A binder must make up for the water it strips from its target. Where a surface mixes greasy side chains, charges and exposed backbone, each needs a suitable partner. Here the target is bacterial coenzyme PQQ synthesis protein D (PqqD), and the binder is a nanobody. All structures and binding effects below come from computation, not experiment.

Target: MNLELNTRIVRIADLMTTSVDKEIIIMNLAKNNYVALDDIGRRIWAILENPCRIDELCQQLSQEYKTDLAQVTADVLPFLNELQAEGLVCTADEV

Starting nanobody: QVQLQESGGGLVQAGGSLRLSCAASGSISSFDAAGWYRQAPGKQREFVAISRGYSSVYAGSVKGRFTISRDNAKNTVYLQMNSLEPEDTAVYYCNVQRDDEEYWGQGTQVTVSA

Predicted complex (target, then binder):
């Protein structure tokens, strides 16, 4: 699945999560997998509590981490695609 | 070309630990993902764990027992396997992905005795 910068995305409700040290562990019962997010992944997960356009998400992260927008976008898109493939996020039309 | 060499396999009793290593011939930081799969005799190859940018994904069967990590300075991917069970017996394969290309190691045997 290829997400686009103008896509509005949100995290799936009702997922089982727990915190271990600085990571968040998210259970994917449908696939019988679990996902561990690091500091940046955890921040993105928190922002996606509410629907957010991907370009706006990247702009916010670029400002928060003082990192070039092009680099943030190149890193965030594959991460969001992985979360979607694991069923952890969806487009706003699916909410 | 990317070449992968696994090591660290062997025979261990149930409850024991092993750490698998996968050394890459290129910079591991340039890979989109790096992970481990396994194949037990008579079974299909199955997913174990994969490390990508901000996250790692694990099969539920290894929940809490296995940890994937990278050491970019050594161009190496690790799989720490704790609380091993006989059902973990398999050949473990390293896998890395870059762009549209996927690379596999030769495999390392892990045998867990009761």
């Amino acid at each position: 699945m290829n997400l686009e910068l103008n896509t509005r995305i949100v995290r799936i409700a009702d997922l089982m999560t727990t915190s271990v040290d600085k990571e968040i562990i998210i259970m994917n019962l449908a696939k019988n997998n679990y996902v561990a997010l690091d500091d940046i992944g955890r921040r993105i997960w928190a922002i996606l509590e509410n629907p957010c356009r991907i370009d706006e998400l990247c702009q916010q992260l670029s400002q928060e981490y003082k990192t070039d927008l092009a680099q943030v976008t190149a890193d965030v898109l594959p991460f969001l695609n992985e979360l979607q493939a694991e069923g952890l996020v969806c487009t706003a039309d699916e909410v | 070309q990317v070449q992968l060499q696994e090591s660290g396999g062997g025979l261990v009793q149930a409850g024991g630990s092993l750490r698998l290593s996968c050394a890459a011939s290129g910079s591991i930081s340039s890979f989109d993902a790096a992970g481990w799969y396994r194949q037990a005799p008579g079974k299909q190859r199955e997913f174990v764990a994969i490390s990508r940018g901000y996250s790692s994904v694990y099969a539920g069967s290894v929940k809490g027992r296995f940890t994937i990590s990278r050491d970019n300075a050594k161009n190496t991917v690790y799989l720490q396997m704790n609380s091993l069970e006989p059902e973990d017996t398999a050949v473990y394969y390293c896998n890395v992905q870059r762009d549209d290309e996927e690379y596999w190691g030769q495999g390392t045997q892990v045998t867990v005795s009761a």

Residues are numbered sequentially along each chain, not by an antibody scheme. Each trial mutates the parent, meaning the best design so far.

## Trial 1: S56A+Y58S

Both residues lie in the binder's CDR2 loop. The starting design has no reliable pose, so their contacts are unknown. Would S56A+Y58S compromise its hold?

Prediction: Yes, it likely would. The variant also lacks a reliable pose, so no contact explains the loss.

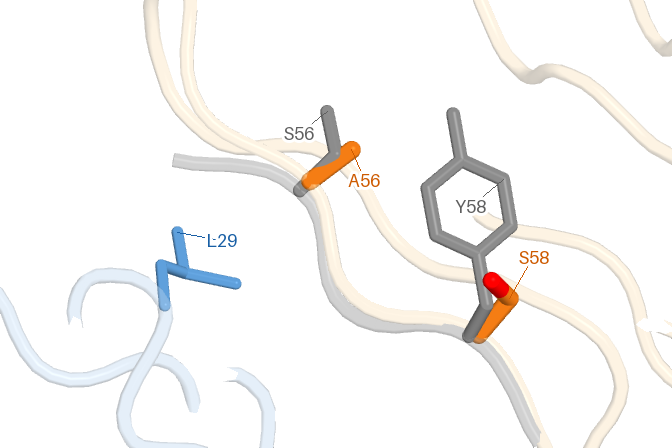
S56A+Y58S near target L29, parent overlaid on the variant's pose, with old side chains gray, new ones orange and target residues blue. Dashes in these pictures mark polar contacts in a single prediction; the text goes by what most predictions agree on, which may be fewer bonds.

## Trial 2: R52M+Y54W

These CDR2 mutations remove a charge and enlarge a ring, at positions with no known partners. Is the pair affinity-enhancing, affinity-reducing or neutral?

Prediction: Affinity-reducing. The added hydrophobic surface brings no dependable docking.

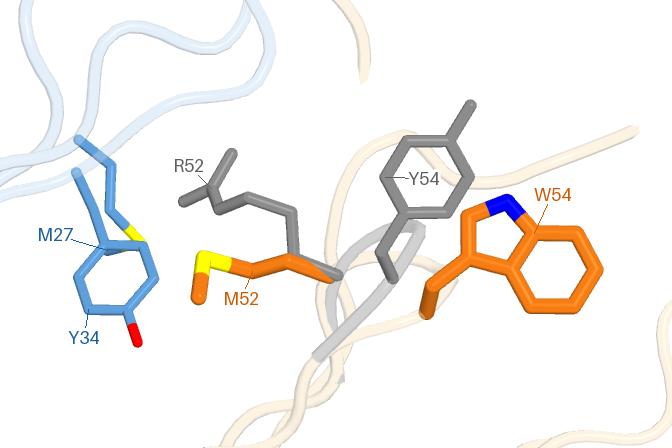
R52M+Y54W near target M27 and Y34, parent overlaid on the variant's pose.

## Trial 3: V57I

CDR2 residue V57, whose contacts are also unknown, gains one carbon. Does V57I outperform the parent?

Prediction: No, it underperforms. The pose remains too uncertain to say why.

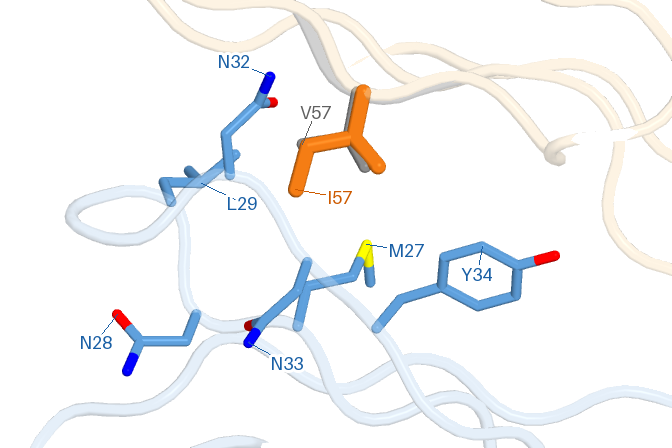
V57I near target M27, N33 and Y34, parent overlaid on the variant's pose.

## Trial 4: Y54F+S55T

Neither CDR2 residue has an established partner. One loses its hydroxyl and the other gains a methyl. Is Y54F+S55T a worse binder than the parent?

Prediction: Yes, it is worse, again without a trustworthy interface.

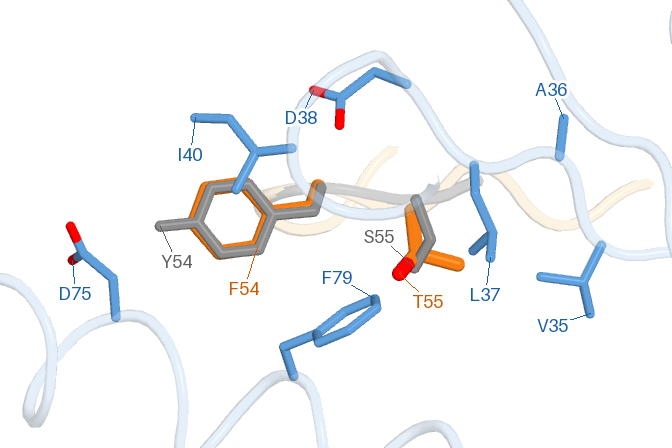
Y54F+S55T near target V35, D38, I40 and F79.

## Trial 5: Y54D+S56T

Still without known contacts, CDR2 trades a ring for an acid and a serine for threonine. Would this loosen the hold?

Prediction: Yes, probably. No convincing pose emerges to suggest a cause.

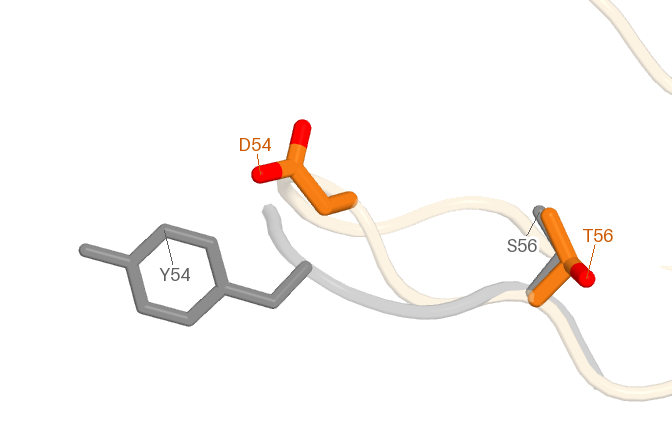
Y54D+S56T, parent overlaid on the variant's pose, with no target residue close enough to draw.

## Trial 6: S56E

S56, with no known partner, becomes a longer, negatively charged residue. Does S56E enhance affinity, reduce it or leave it unchanged?

Prediction: It reduces affinity. Docking stays unresolved, and the starting design remains the parent.

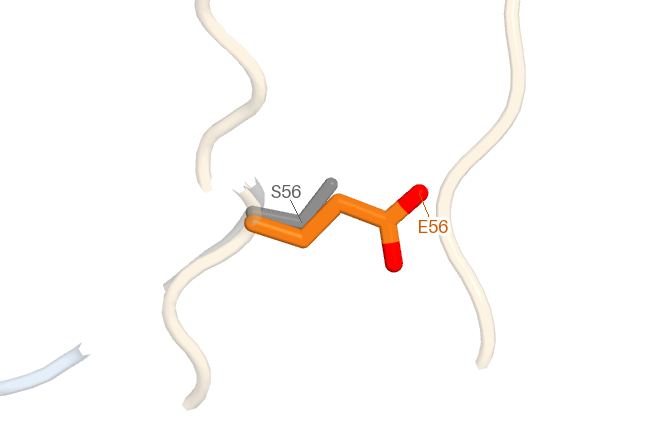
S56E, parent overlaid on the variant's pose, with no target residue within drawing range.

## Trial 7: Y54F+S55M

Y54 and S55, neither with defined contacts, both become nonpolar. Does this variant outperform the parent?

Prediction: Yes, by a wide margin, and it becomes the parent. A credible pose appears. Binder F54 packs against target D38, I40, I44, D75, V76 and F79, and forms a backbone hydrogen bond with D38. Binder M55 rests on target V35, F79 and L83.

Trial 4 differs only in having threonine at 55, so methionine makes the difference when F54 is present. Its long, flexible side chain probably reaches hydrophobic surface that threonine cannot.

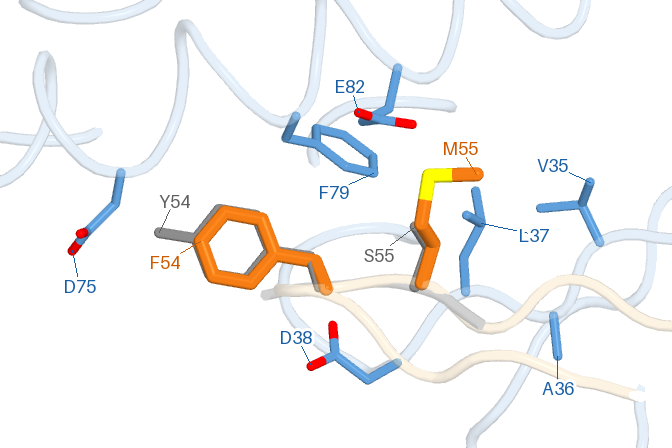
Y54F+S55M near target V35, D38, D75 and F79.

## Trial 8: M55Q+A59Y

In CDR2, M55 covers target V35, F79 and L83, while A59 only grazes target N32, N33 and Y34. Is M55Q+A59Y worse at binding?

Prediction: Yes, far worse, and the defined pose is lost. Glutamine may put a polar amide on a greasy patch, or tyrosine may crowd the target's strand. This pair cannot separate the two.

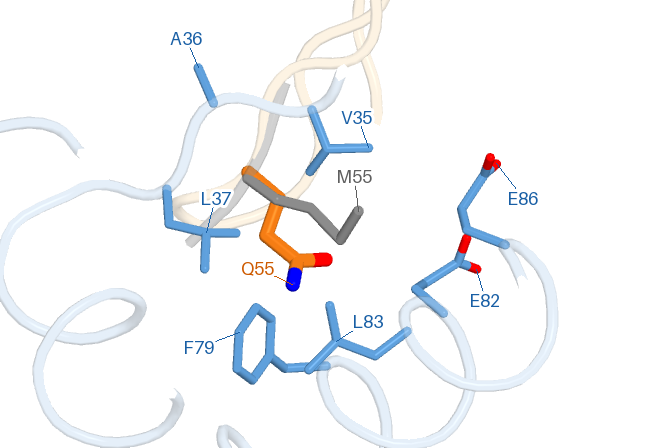
M55Q on the parent's pose, near target V35, F79 and L83.

## Trial 9: F54G+S56A

Binder F54 sits among target I40, I44, V76 and F79, while binder S56 hydrogen-bonds backbone to backbone with target A36. Would F54G+S56A compromise the hold?

Prediction: Yes, severely, leaving no reliable pose. Alanine can still make a backbone bond, so the missing ring is the likelier cause.

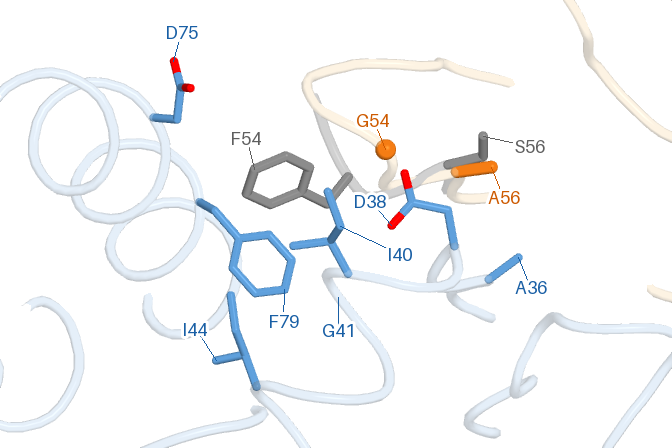
F54G+S56A on the parent's pose, near target A36, I40, I44 and F79.

## Trial 10: F54E

Binder F54 touches target acids D38 and D75 as well as its hydrophobic neighbors. Is F54E affinity-enhancing, affinity-reducing or neutral?

Prediction: Strongly affinity-reducing, with no settled pose. A carboxylate here would probably lose its water while facing like charges.

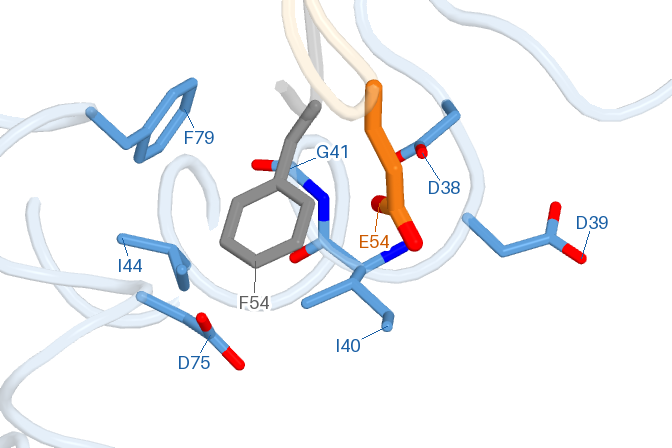
F54E on the parent's pose, near target D38, I40, D75 and F79.

## Trial 11: Y58Q

Binder Y58 lies against target Y34, and their backbones share a hydrogen bond. Does Y58Q outperform the parent?

Prediction: No, they perform about alike, and the parent stays. Q58 keeps both interactions, suggesting that the ring is dispensable. Elsewhere, binder M55 and V57 lose packing on target L83 and V35 respectively, and binder G64 loses a hydrogen bond to target Y34, at little apparent cost.

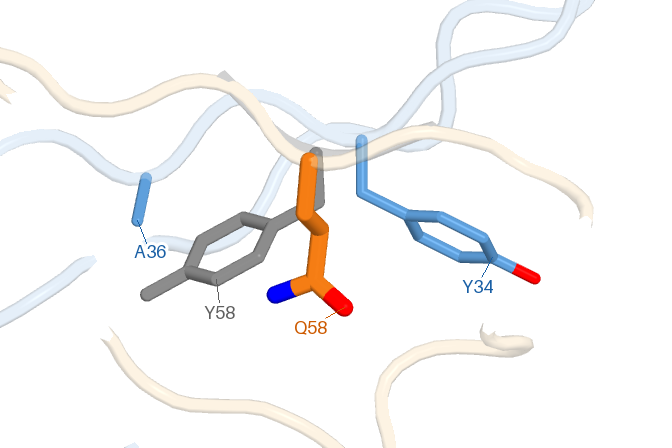
Y58Q near target Y34 and A36.

## Trial 12: F54G+Y58Q

These mutations remove the binder rings that contact the target's I40/F79 patch and its Y34. Is the variant worse at binding?

Prediction: Yes, much worse, and it no longer docks reliably. Since Y58Q alone is tolerated, the loss points to F54G, which probably leaves the patch uncovered.

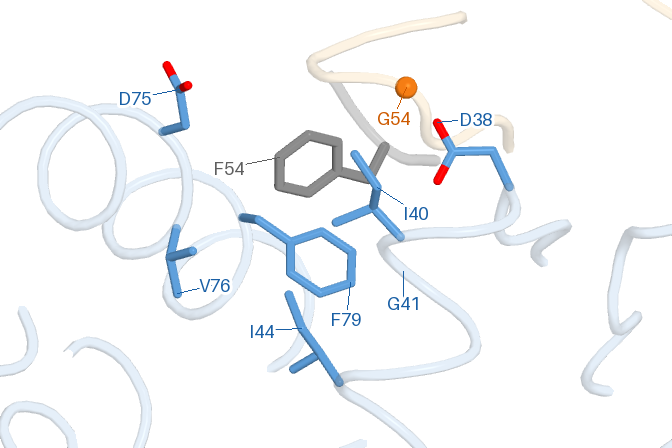
F54G on the parent's pose, near target I40, I44, V76 and F79.

## Trial 13: F54V+S56M

Binder F54 spans the hydrophobic patch, and S56 pairs with the backbone of target A36. Would F54V+S56M weaken the hold?

Prediction: Yes, greatly, although a pose survives. Both residues keep their backbone bonds, M56 packs on target A36, and binder M55 gains target L37 and E82. But V54 reaches only target D38, G41 and F79. Valine is probably too short, though M56 may share the blame.

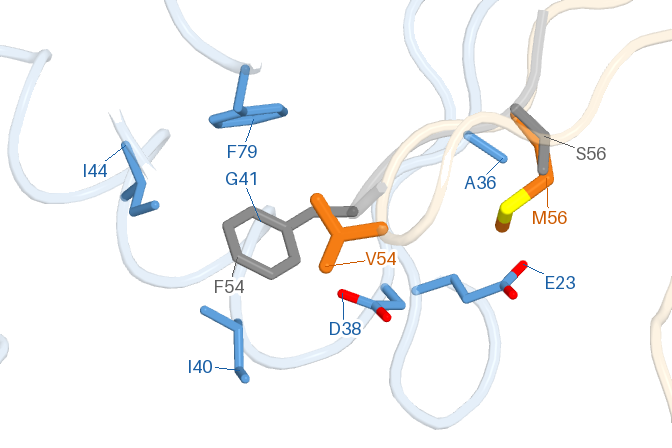
F54V+S56M near target A36, D38, I40 and F79.

## Trial 14: G53S+F54L

In CDR2, G53 just brushes target D38, next to F54 on the hydrophobic patch. Does G53S+F54L enhance affinity, reduce it or prove neutral?

Prediction: It is roughly neutral, and the parent stays. S53 makes no lasting contact. L54 packs on target I40 and F79 without the backbone bond to D38, and binder M55 loses target L83. Leucine keeps the I40 contact that valine loses, so hydrophobic reach may matter more than aromaticity.

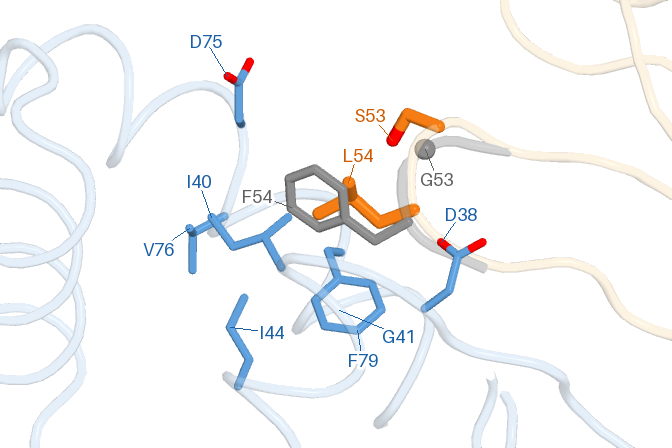
G53S+F54L near target D38, I40 and F79.

## Trial 15: F31A+V57I

F31, in CDR1, has no stable contact with the target. Binder V57 packs against target N33, V35 and E86. Does F31A+V57I outperform the parent?

Prediction: Yes, it does, and both mutations carry forward. A31 stays off the interface, and I57 keeps valine's partners. Binder M55 gains target L37 and E82, while binder R52 loses its packing on E82 but has a salt bridge to it.

The contacts do not clearly explain the gain. Isoleucine may fit more snugly now that the loop is docked, unlike in trial 3, or F31A may act indirectly.

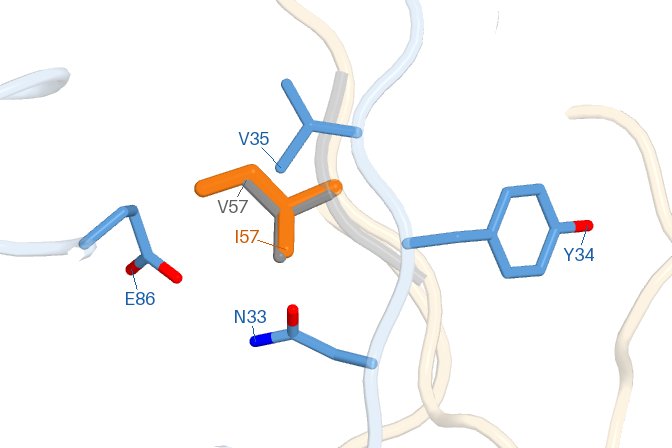
V57I near target N33, V35 and E86.

## Trial 16: R52Q+F54E

CDR2 residue R52 forms a salt bridge with target E82, and F54 covers the patch around target I40 and F79. Is R52Q+F54E a worse binder?

Prediction: Yes, far worse, with no dependable pose. Glutamine cannot form the salt bridge, but F54E is already damaging alone in trial 10, so the arginine's worth remains unknown.

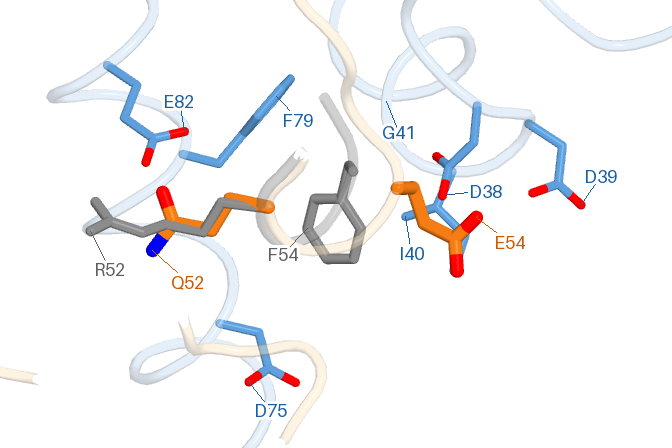
R52Q+F54E on the parent's pose, near target D38, D75, F79 and E82.

## Trial 17: G53K

Binder G53 has no side chain and only skims target D38. Would G53K compromise the hold?

Prediction: Unlikely; the hold probably tightens, and the mutation is kept. K53 packs against target D75 and forms a salt bridge with it. Binder R52 and I57 gain packing on target E82, while binder F54 loses packing on target D38 and G41, and M55 on target L37. Pairing a positive charge with an acid at the patch's rim plausibly outweighs those losses.

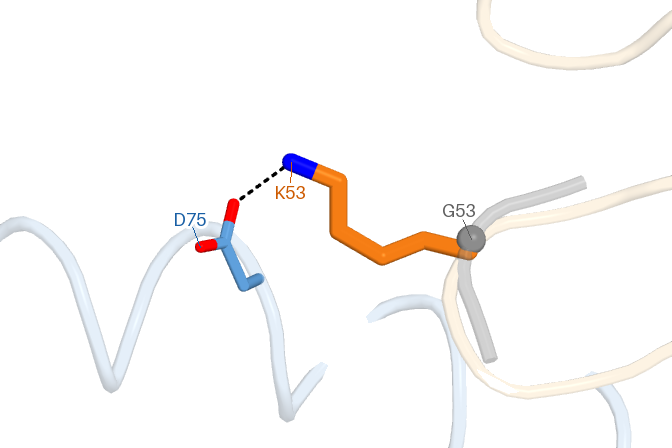
G53K beside target D75.

## What the target asks of a binder

The best design carries F31A+G53K+Y54F+S55M+V57I. It is predicted to bind far better than the start, through a confidently modelled interface.

Final nanobody: QVQLQESGGGLVQAGGSLRLSCAASGSISSADAAGWYRQAPGKQREFVAISRKFMSIYAGSVKGRFTISRDNAKNTVYLQMNSLEPEDTAVYYCNVQRDDEEYWGQGTQVTVSA

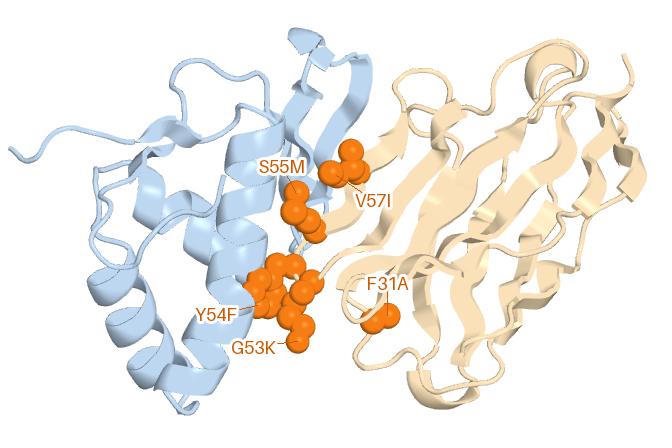
The final complex, target pale blue and binder pale orange, with side chains that differ from the start as orange spheres.

The predictions favor a hydrophobic core supplied by CDR2. Binder position 54 needs a large nonpolar side chain against target I40 and F79: phenylalanine, or leucine as tested alongside S53. Position 55 favors methionine over threonine against target V35 and F79, and I57 extends the packing toward target N33 and E86.

Around that core, the modelled interface pairs positive charges with acids, binder K53 with target D75 and binder R52 with target E82, though only the lysine is tested alone. Backbone hydrogen bonds join binder F54, S56, Y58 and framework G60 to target D38, A36, Y34 and N32 respectively, so that stretch should stay free to pair, although position 58 tolerates glutamine. Framework K63 adds packing on target M27 and Y34, and G64 hydrogen-bonds to Y34.

The predictions argue against glycine or an acid at binder position 54 and, less certainly, against valine there or a polar side chain at 55.